Researcher: The target is a type II toxin-antitoxin system PemK/MazF family toxin from Bacillaceae, with this sequence: MKKLTLADRLEGNLFNMSFDEQTKKQAFEKVDRGDIVLINFDPQSGKEITGNRYAVVLSPNLFNANTGFVSLCPITNTKRGFGYEVDIPEAEVAIQGKDKTFYLSGVILTHQLKNLDARSRRLKAVGHMPDEVIEDCIDRVSTYLS

The starting minibinder is: QQEISEREARLYLAMYRALARQFGPQGEPVRTFRAFLEENFSGWDQYFRAAAAAAERLLRRRRRRRRRRRRS

Computed backbone of the complex, before any changes:
Amino acid sequence: MKKLTLADRLEGNLFNMSFDEQTKKQAFEKVDRGDIVLINFDPQSGKEITGNRYAVVLSPNLFNANTGFVSLCPITNTKRGFGYEVDIPEAEVAIQGKDKTFYLSGVILTHQLKNLDARSRRLKAVGHMPDEVIEDCIDRVSTYLS
Amino acid sequence: QQEISEREARLYLAMYRALARQFGPQGEPVRTFRAFLEENFSGWDQYFRAAAAAAERLLRRRRRRRRRRRRS
Repeated sequence: MKKLTLADRLEGNLFNMSFDEQTKKQAFEKVDRGDIVLINFDPQSGKEITGNRYAVVLSPNLFNANTGFVSLCPITNTKRGFGYEVDIPEAEVAIQGKDKTFYLSGVILTHQLKNLDARSRRLKAVGHMPDEVIEDCIDRVSTYLS
Repeated sequence: QQEISEREARLYLAMYRALARQFGPQGEPVRTFRAFLEENFSGWDQYFRAAAAAAERLLRRRRRRRRRRRRS
């Protein structure tokens, strides 16, 4: 193995990579259950969620880091009242936006659990969902997807 | 290896089914997922079989209920 100085690694690997690529790699390797991520769901077809969306991660870090996949449920502002929707508690979930933090609102769509290859996608961790909300999501996913 | 709780096993079954739908039951992501479970959790194979059997019994009860409604 070639021995590199700290400065060499910072200049050679990190500075040669785009910031988006570095962000994807770091978030992928550190993302854990309960993390709220901004991730691109494209390409998709039909009635599936598309584009850049907030989502909550249900898969644990051990799985994510070892497989390169993340299991997550998309978040939407459109509440329809279905039984698979989990409410995000108002004014309790802070996330890091582009220039500022703000409170996330809406519902988690537990019927739309997706397994996405995080190695090939833009993924940015922006916050963390309360444990009781995550437990509710797991219970709903376990009930009707089993 | 860690013991797997019932909640964790049910979540991983839901993830497995989603992967199998997306990539096919013999697809590489599905095999990688199973290998991860087998390598990291004890008792996974027993729980997986028990959960699958419970799901089969539920589906059979739903089909019998539909048939009884049609007869009545």

Modeller: Every structure and outcome here is a computed prediction, not a laboratory measurement.

Researcher: What happens with F36H, in the binder's second helix?

Modeller: The starting design has no reliable placement on the target, so F36 has no contacts to assign. The change is predicted to diminish binding and is dropped. The variant cannot be placed either. Histidine is smaller and more polar than phenylalanine, so lost hydrophobic surface may be the cause.

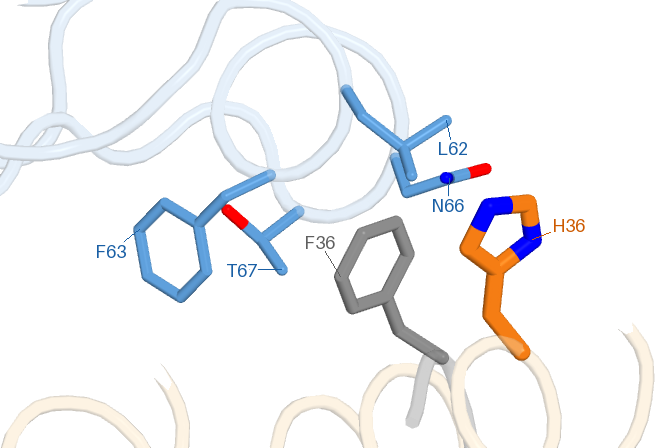
F36H is shown with the old side chain in gray, the new one in orange, and target residues L62, F63, N66 and T67 in blue. Here and below, any dashes link polar atoms that lie close in one sampled model; the text goes by what most predictions agree on, which may be fewer bonds.

Researcher: And R10L, in the first helix?

Modeller: R10 likewise has no defined partners. Predicted affinity stays about level, so the starting design remains the running best. Trading this positive charge for a hydrophobic side chain leaves the binder's position unresolved.

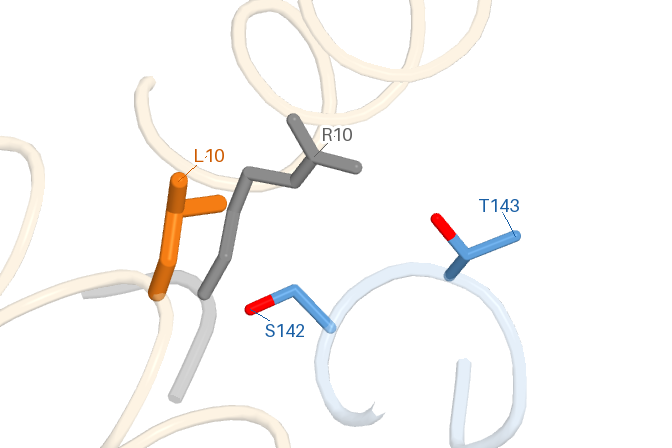
R10L is shown with target S142 and T143.

Researcher: What about Q22L, further along that helix?

Modeller: This replaces a polar amide, whose contacts are also unknown, with leucine. The predicted effect is negative, and Q22 stays. Neither version has a trustworthy pose, so no contacts explain the difference.

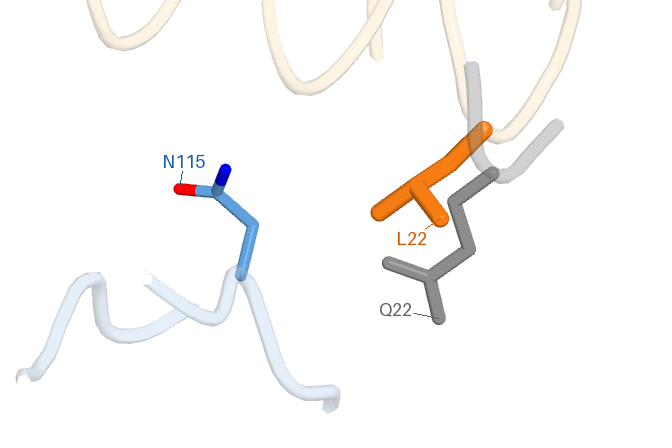
Q22L appears beside target N115.

Researcher: How does L11F fare?

Modeller: L11, in the first helix, has no assignable contacts. Phenylalanine brings a predicted gain, and this becomes the running best. The binder now takes a definite position, with F11 against target L58, I138 and V141 and its backbone hydrogen-bonded to target S142. The larger aromatic side chain probably fills this hydrophobic patch better than leucine does.

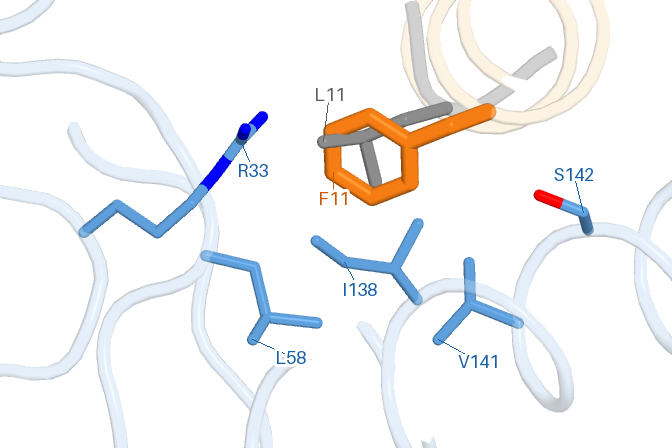
L11F is shown among target R33, L58, I138, V141 and S142.

Researcher: With F11 in place, what does N40D do?

Modeller: N40, in the second helix, rests against target L62. The variant is predicted to bind more weakly and is set aside. It no longer has a dependable pose. Aspartate is close to asparagine in shape, which suggests that its charge is unwelcome beside the target's leucine.

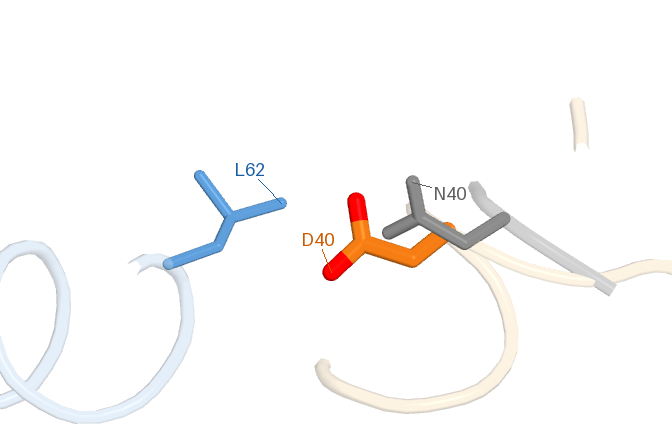
N40D is overlaid on the earlier design's pose, beside target L62.

Researcher: And N40L at the same position?

Modeller: Here the amide touching target L62 gives way to a hydrocarbon. Predicted affinity decreases, so N40 is retained. The placement again becomes uncertain. Since both a charged and a hydrophobic replacement do worse, asparagine's neutral, polar character may matter, though its contact with leucine does not show why.

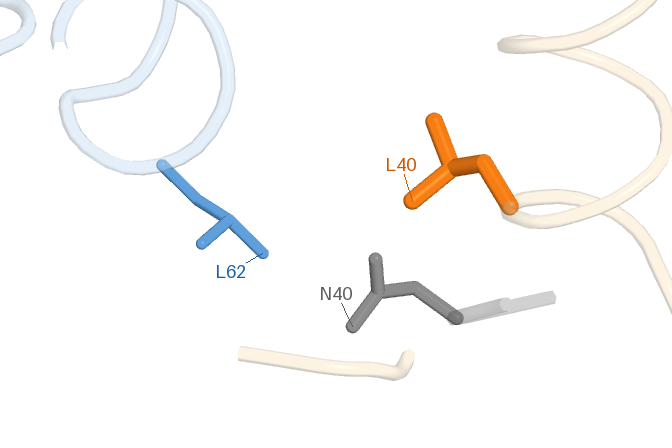
N40L is laid onto the earlier design's pose, next to target L62.

Researcher: What follows from the charge reversal R7E?

Modeller: R7, in the first helix, forms salt bridges with target E135 and D139. It also lies against E135 and hydrogen-bonds to its backbone. The step is a predicted loss, and arginine stays. No clear pose remains, plausibly because glutamate removes the salt bridges and repels both acidic residues.

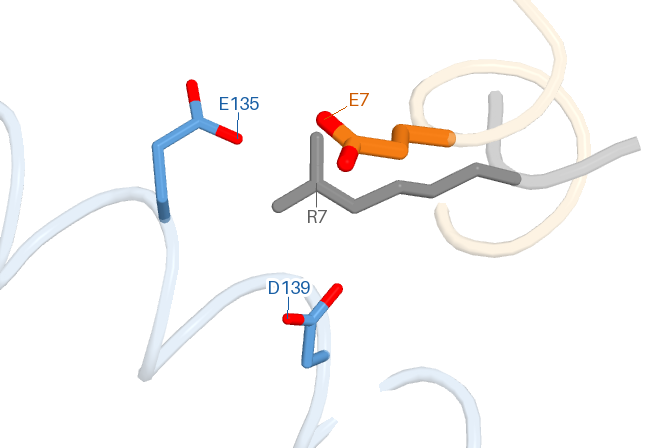
R7E is superimposed on the earlier design's pose, with target E135 and D139.

Researcher: How about F11N?

Modeller: The binder's F11 sits against target L58, I138 and V141, with its backbone bonded to target S142. Predicted affinity decreases sharply, and the change is discarded. The variant cannot be placed reliably. A small polar amide presumably cannot cover the hydrophobic surface that the ring covers.

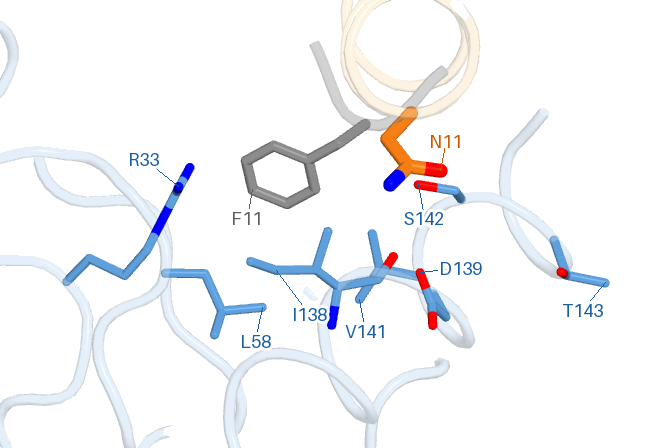
F11N is overlaid on the earlier design's pose, among target residues including L58, I138, V141 and S142.

Researcher: What does M15V do, one helical turn away?

Modeller: M15 touches target F63 and S71. Valine gives a large predicted gain, making L11F/M15V the running best. V15 keeps the contact with F63, and its backbone hydrogen-bonds to target N115. Elsewhere, binder F11 loses touch with target V141, and binder R17 loses a hydrogen bond to the backbone of target S146. The shorter side chain may let the helix seat more comfortably despite those losses.

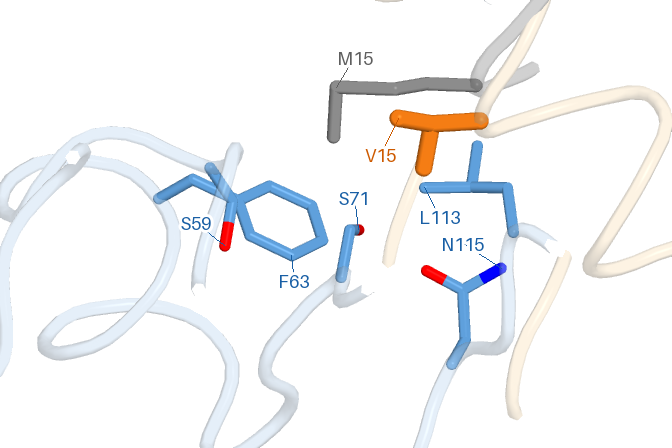
M15V is shown with target S59, F63, S71, L113 and N115.

Researcher: On that background, what about F11D?

Modeller: F11 now contacts target L58, S59 and I138. With aspartate the design is predicted to bind far more weakly, so F11 stays. The defined pose disappears. Burying a charge there would probably be costly, and the results with leucine, asparagine and aspartate together suggest a preference for a large hydrophobic side chain.

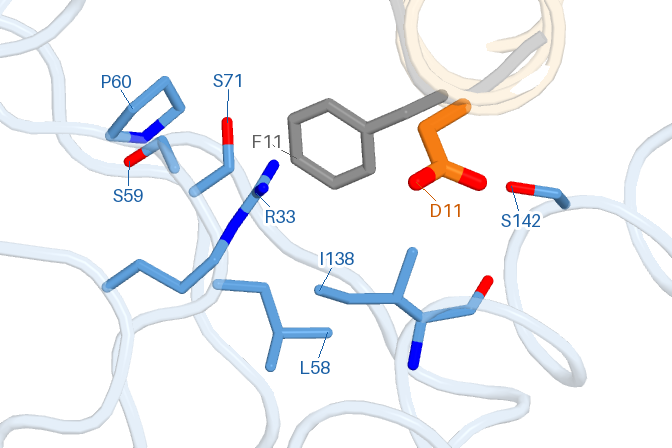
F11D is laid onto the earlier design's pose, with target residues including L58, S59 and I138.

Researcher: What happens with F36N?

Modeller: In the running best, F36 lies against target L62, F63, N66 and T67. The predicted effect is strongly negative, and the change is dropped. The binder has no settled position afterward. As histidine also does worse here in the starting design, this helical stretch of the target seems to favor a broad nonpolar ring.

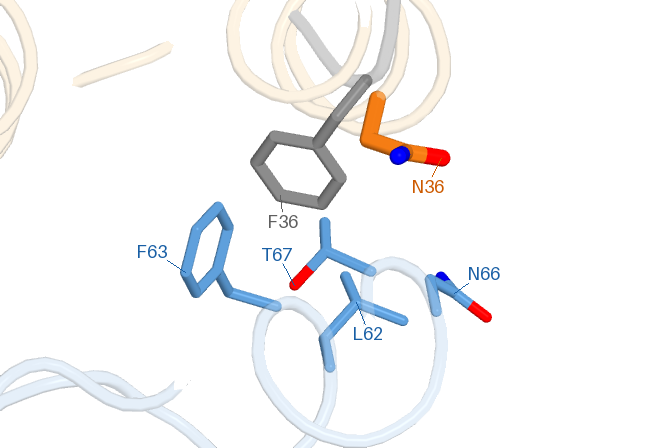
F36N appears with target L62, F63, N66 and T67.

Researcher: And F33L, on the same helix?

Modeller: F33 leans on target F63. Predicted binding is essentially unchanged, and the running best keeps phenylalanine. Leucine still reaches F63, although binder V15 loses its contact with that residue. A nonaromatic hydrophobic side chain appears adequate here.

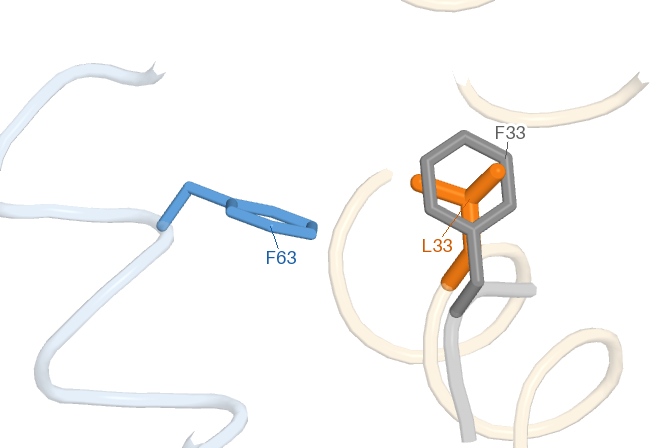
F33L is shown beside target F63.

Researcher: What does L19A do?

Modeller: L19, in the first helix, presses against target N115. The change is predicted to boost binding, so L11F/M15V/L19A becomes the running best. Alanine only grazes N115, but binder F11 regains target V141, and binder F33 now reaches target T67 and F69. Removing bulk beside a polar residue may allow closer packing elsewhere.

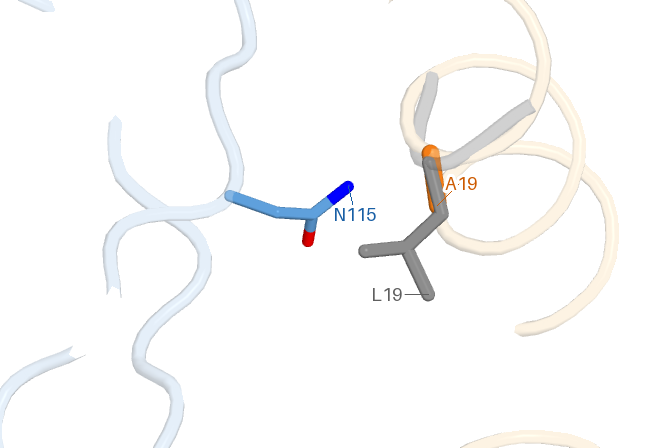
L19A appears next to target N115.

Researcher: How does E39R fare in the second helix?

Modeller: E39 makes no lasting contact with the target. The predicted effect is neutral, and the change is not carried forward. Arginine finds no regular partner either, which probably explains why the sign of the charge matters little.

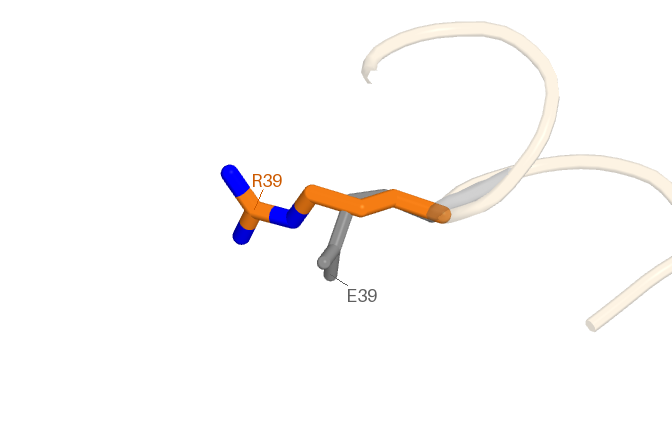
E39R is shown with no target residue near enough to draw.

Researcher: And R68A, in the third helix?

Modeller: R68 does not consistently touch the target. Predicted affinity holds about steady, leaving the running best as it is. Alanine also makes no stable contact, so this position seems to lie outside the interface.

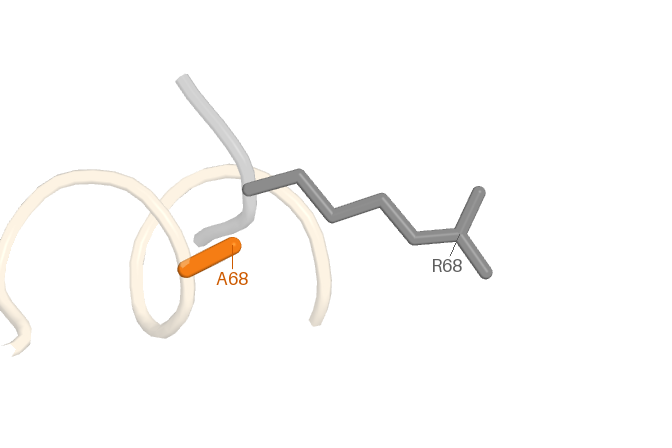
R68A is shown without target residues, as none is close enough.

Researcher: What about T32I?

Modeller: T32, in the second helix, sits against target T67. The variant is predicted to bind about as tightly and is not adopted. Isoleucine keeps that contact, and a salt bridge appears between binder E28 and target R119. Both side chains branch near the backbone and may fit similarly, while the added bridge brings no evident benefit.

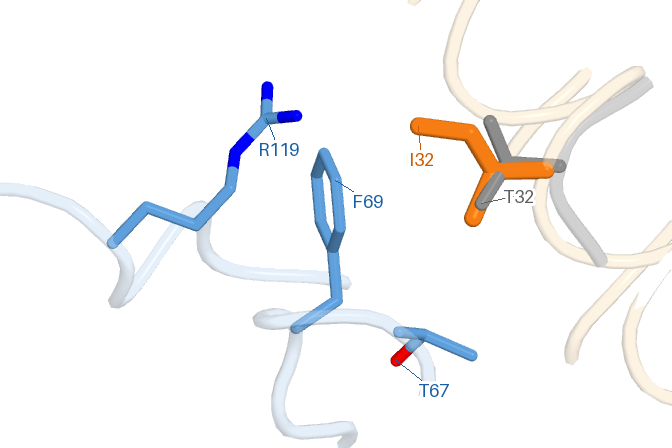
T32I is shown with target T67, F69 and R119.

Researcher: What comes of A18Q?

Modeller: A18, in the first helix, just brushes target L113 and N115. There is no clear predicted gain or loss, so alanine stays. Glutamine lies against L113 and hydrogen-bonds to its backbone. Binder A14 also picks up target S146, while binder F11 loses target V141. These shifts may offset one another.

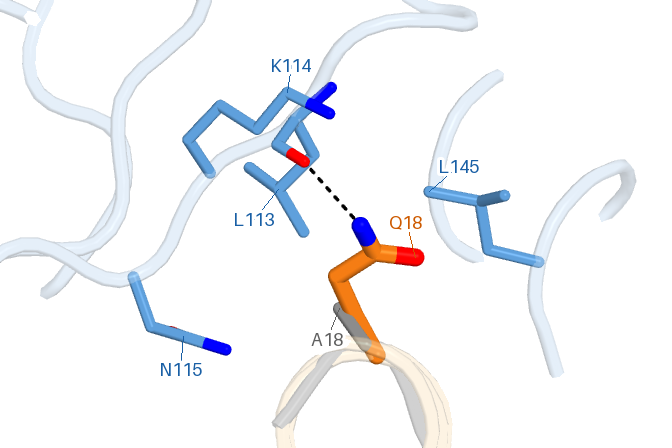
A18Q appears among target L113, K114, N115 and L145.

Researcher: And F23Y, which adds a hydroxyl group?

Modeller: F23, in the first helix, rests on target F69. Predicted binding is much the same, and the change is not kept. Tyrosine preserves that contact and hydrogen-bonds to the backbone of target N115. However, binder R7 loses its salt bridge to target E135, and binder F11 and N40 lose target V141 and L62, respectively. The new bond may come at the expense of the fit elsewhere.

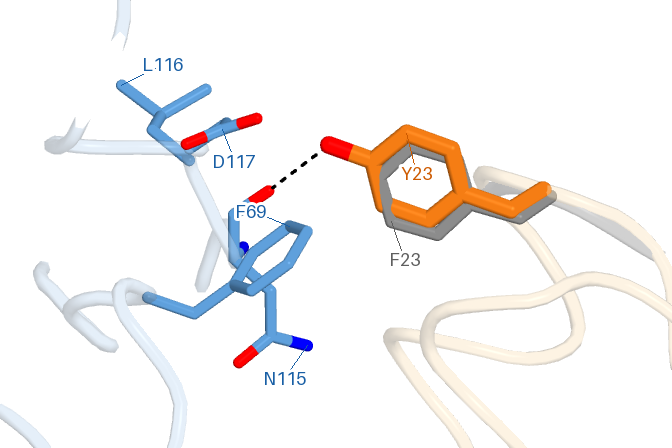
F23Y is shown with target F69, N115, L116 and D117.

Researcher: Which design is best overall?

Modeller: It is L11F/M15V/L19A, which has a confidently modelled interface and is predicted to bind far more tightly than the start. Its sequence is: QQEISEREARFYLAVYRAAARQFGPQGEPVRTFRAFLEENFSGWDQYFRAAAAAAERLLRRRRRRRRRRRRS

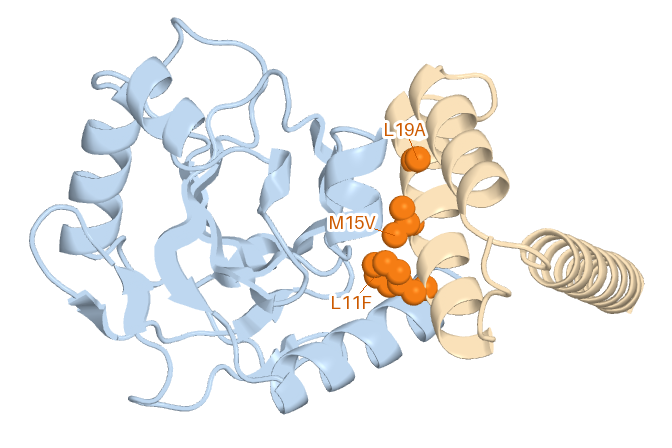
The whole final complex has the target in pale blue and the binder in pale orange, with side chains that differ from the start as orange spheres.

Researcher: What does this target want from a binder?

Modeller: The predictions favor a largely hydrophobic face across the binder's first two helices, with large nonpolar rings at positions 11 and 36. F11 covers target L58, S59, I138 and V141, and F36 covers target L62, F63, N66 and T67. Binder Y12, V15 and F33 also gather around target F63, while binder F23, P29 and F33 meet target F69. Compact side chains are favored at binder positions 15 and 19, with valine preferred to methionine and alanine to leucine.

Around that face, the predictions favor a positive charge at binder position 7, opposite target E135 and D139, and neutral amides at 22 and 40. In the final model, Q22 hydrogen-bonds to target N115, and N40 touches target L62. The changes to avoid are polar replacements at 11 or 36, acidic residues at 7 or 40, and leucine at 22 or 40. Extra hydrogen bonds from 18 or 23 offer no predicted advantage, nor do the charge changes at 39 and 68.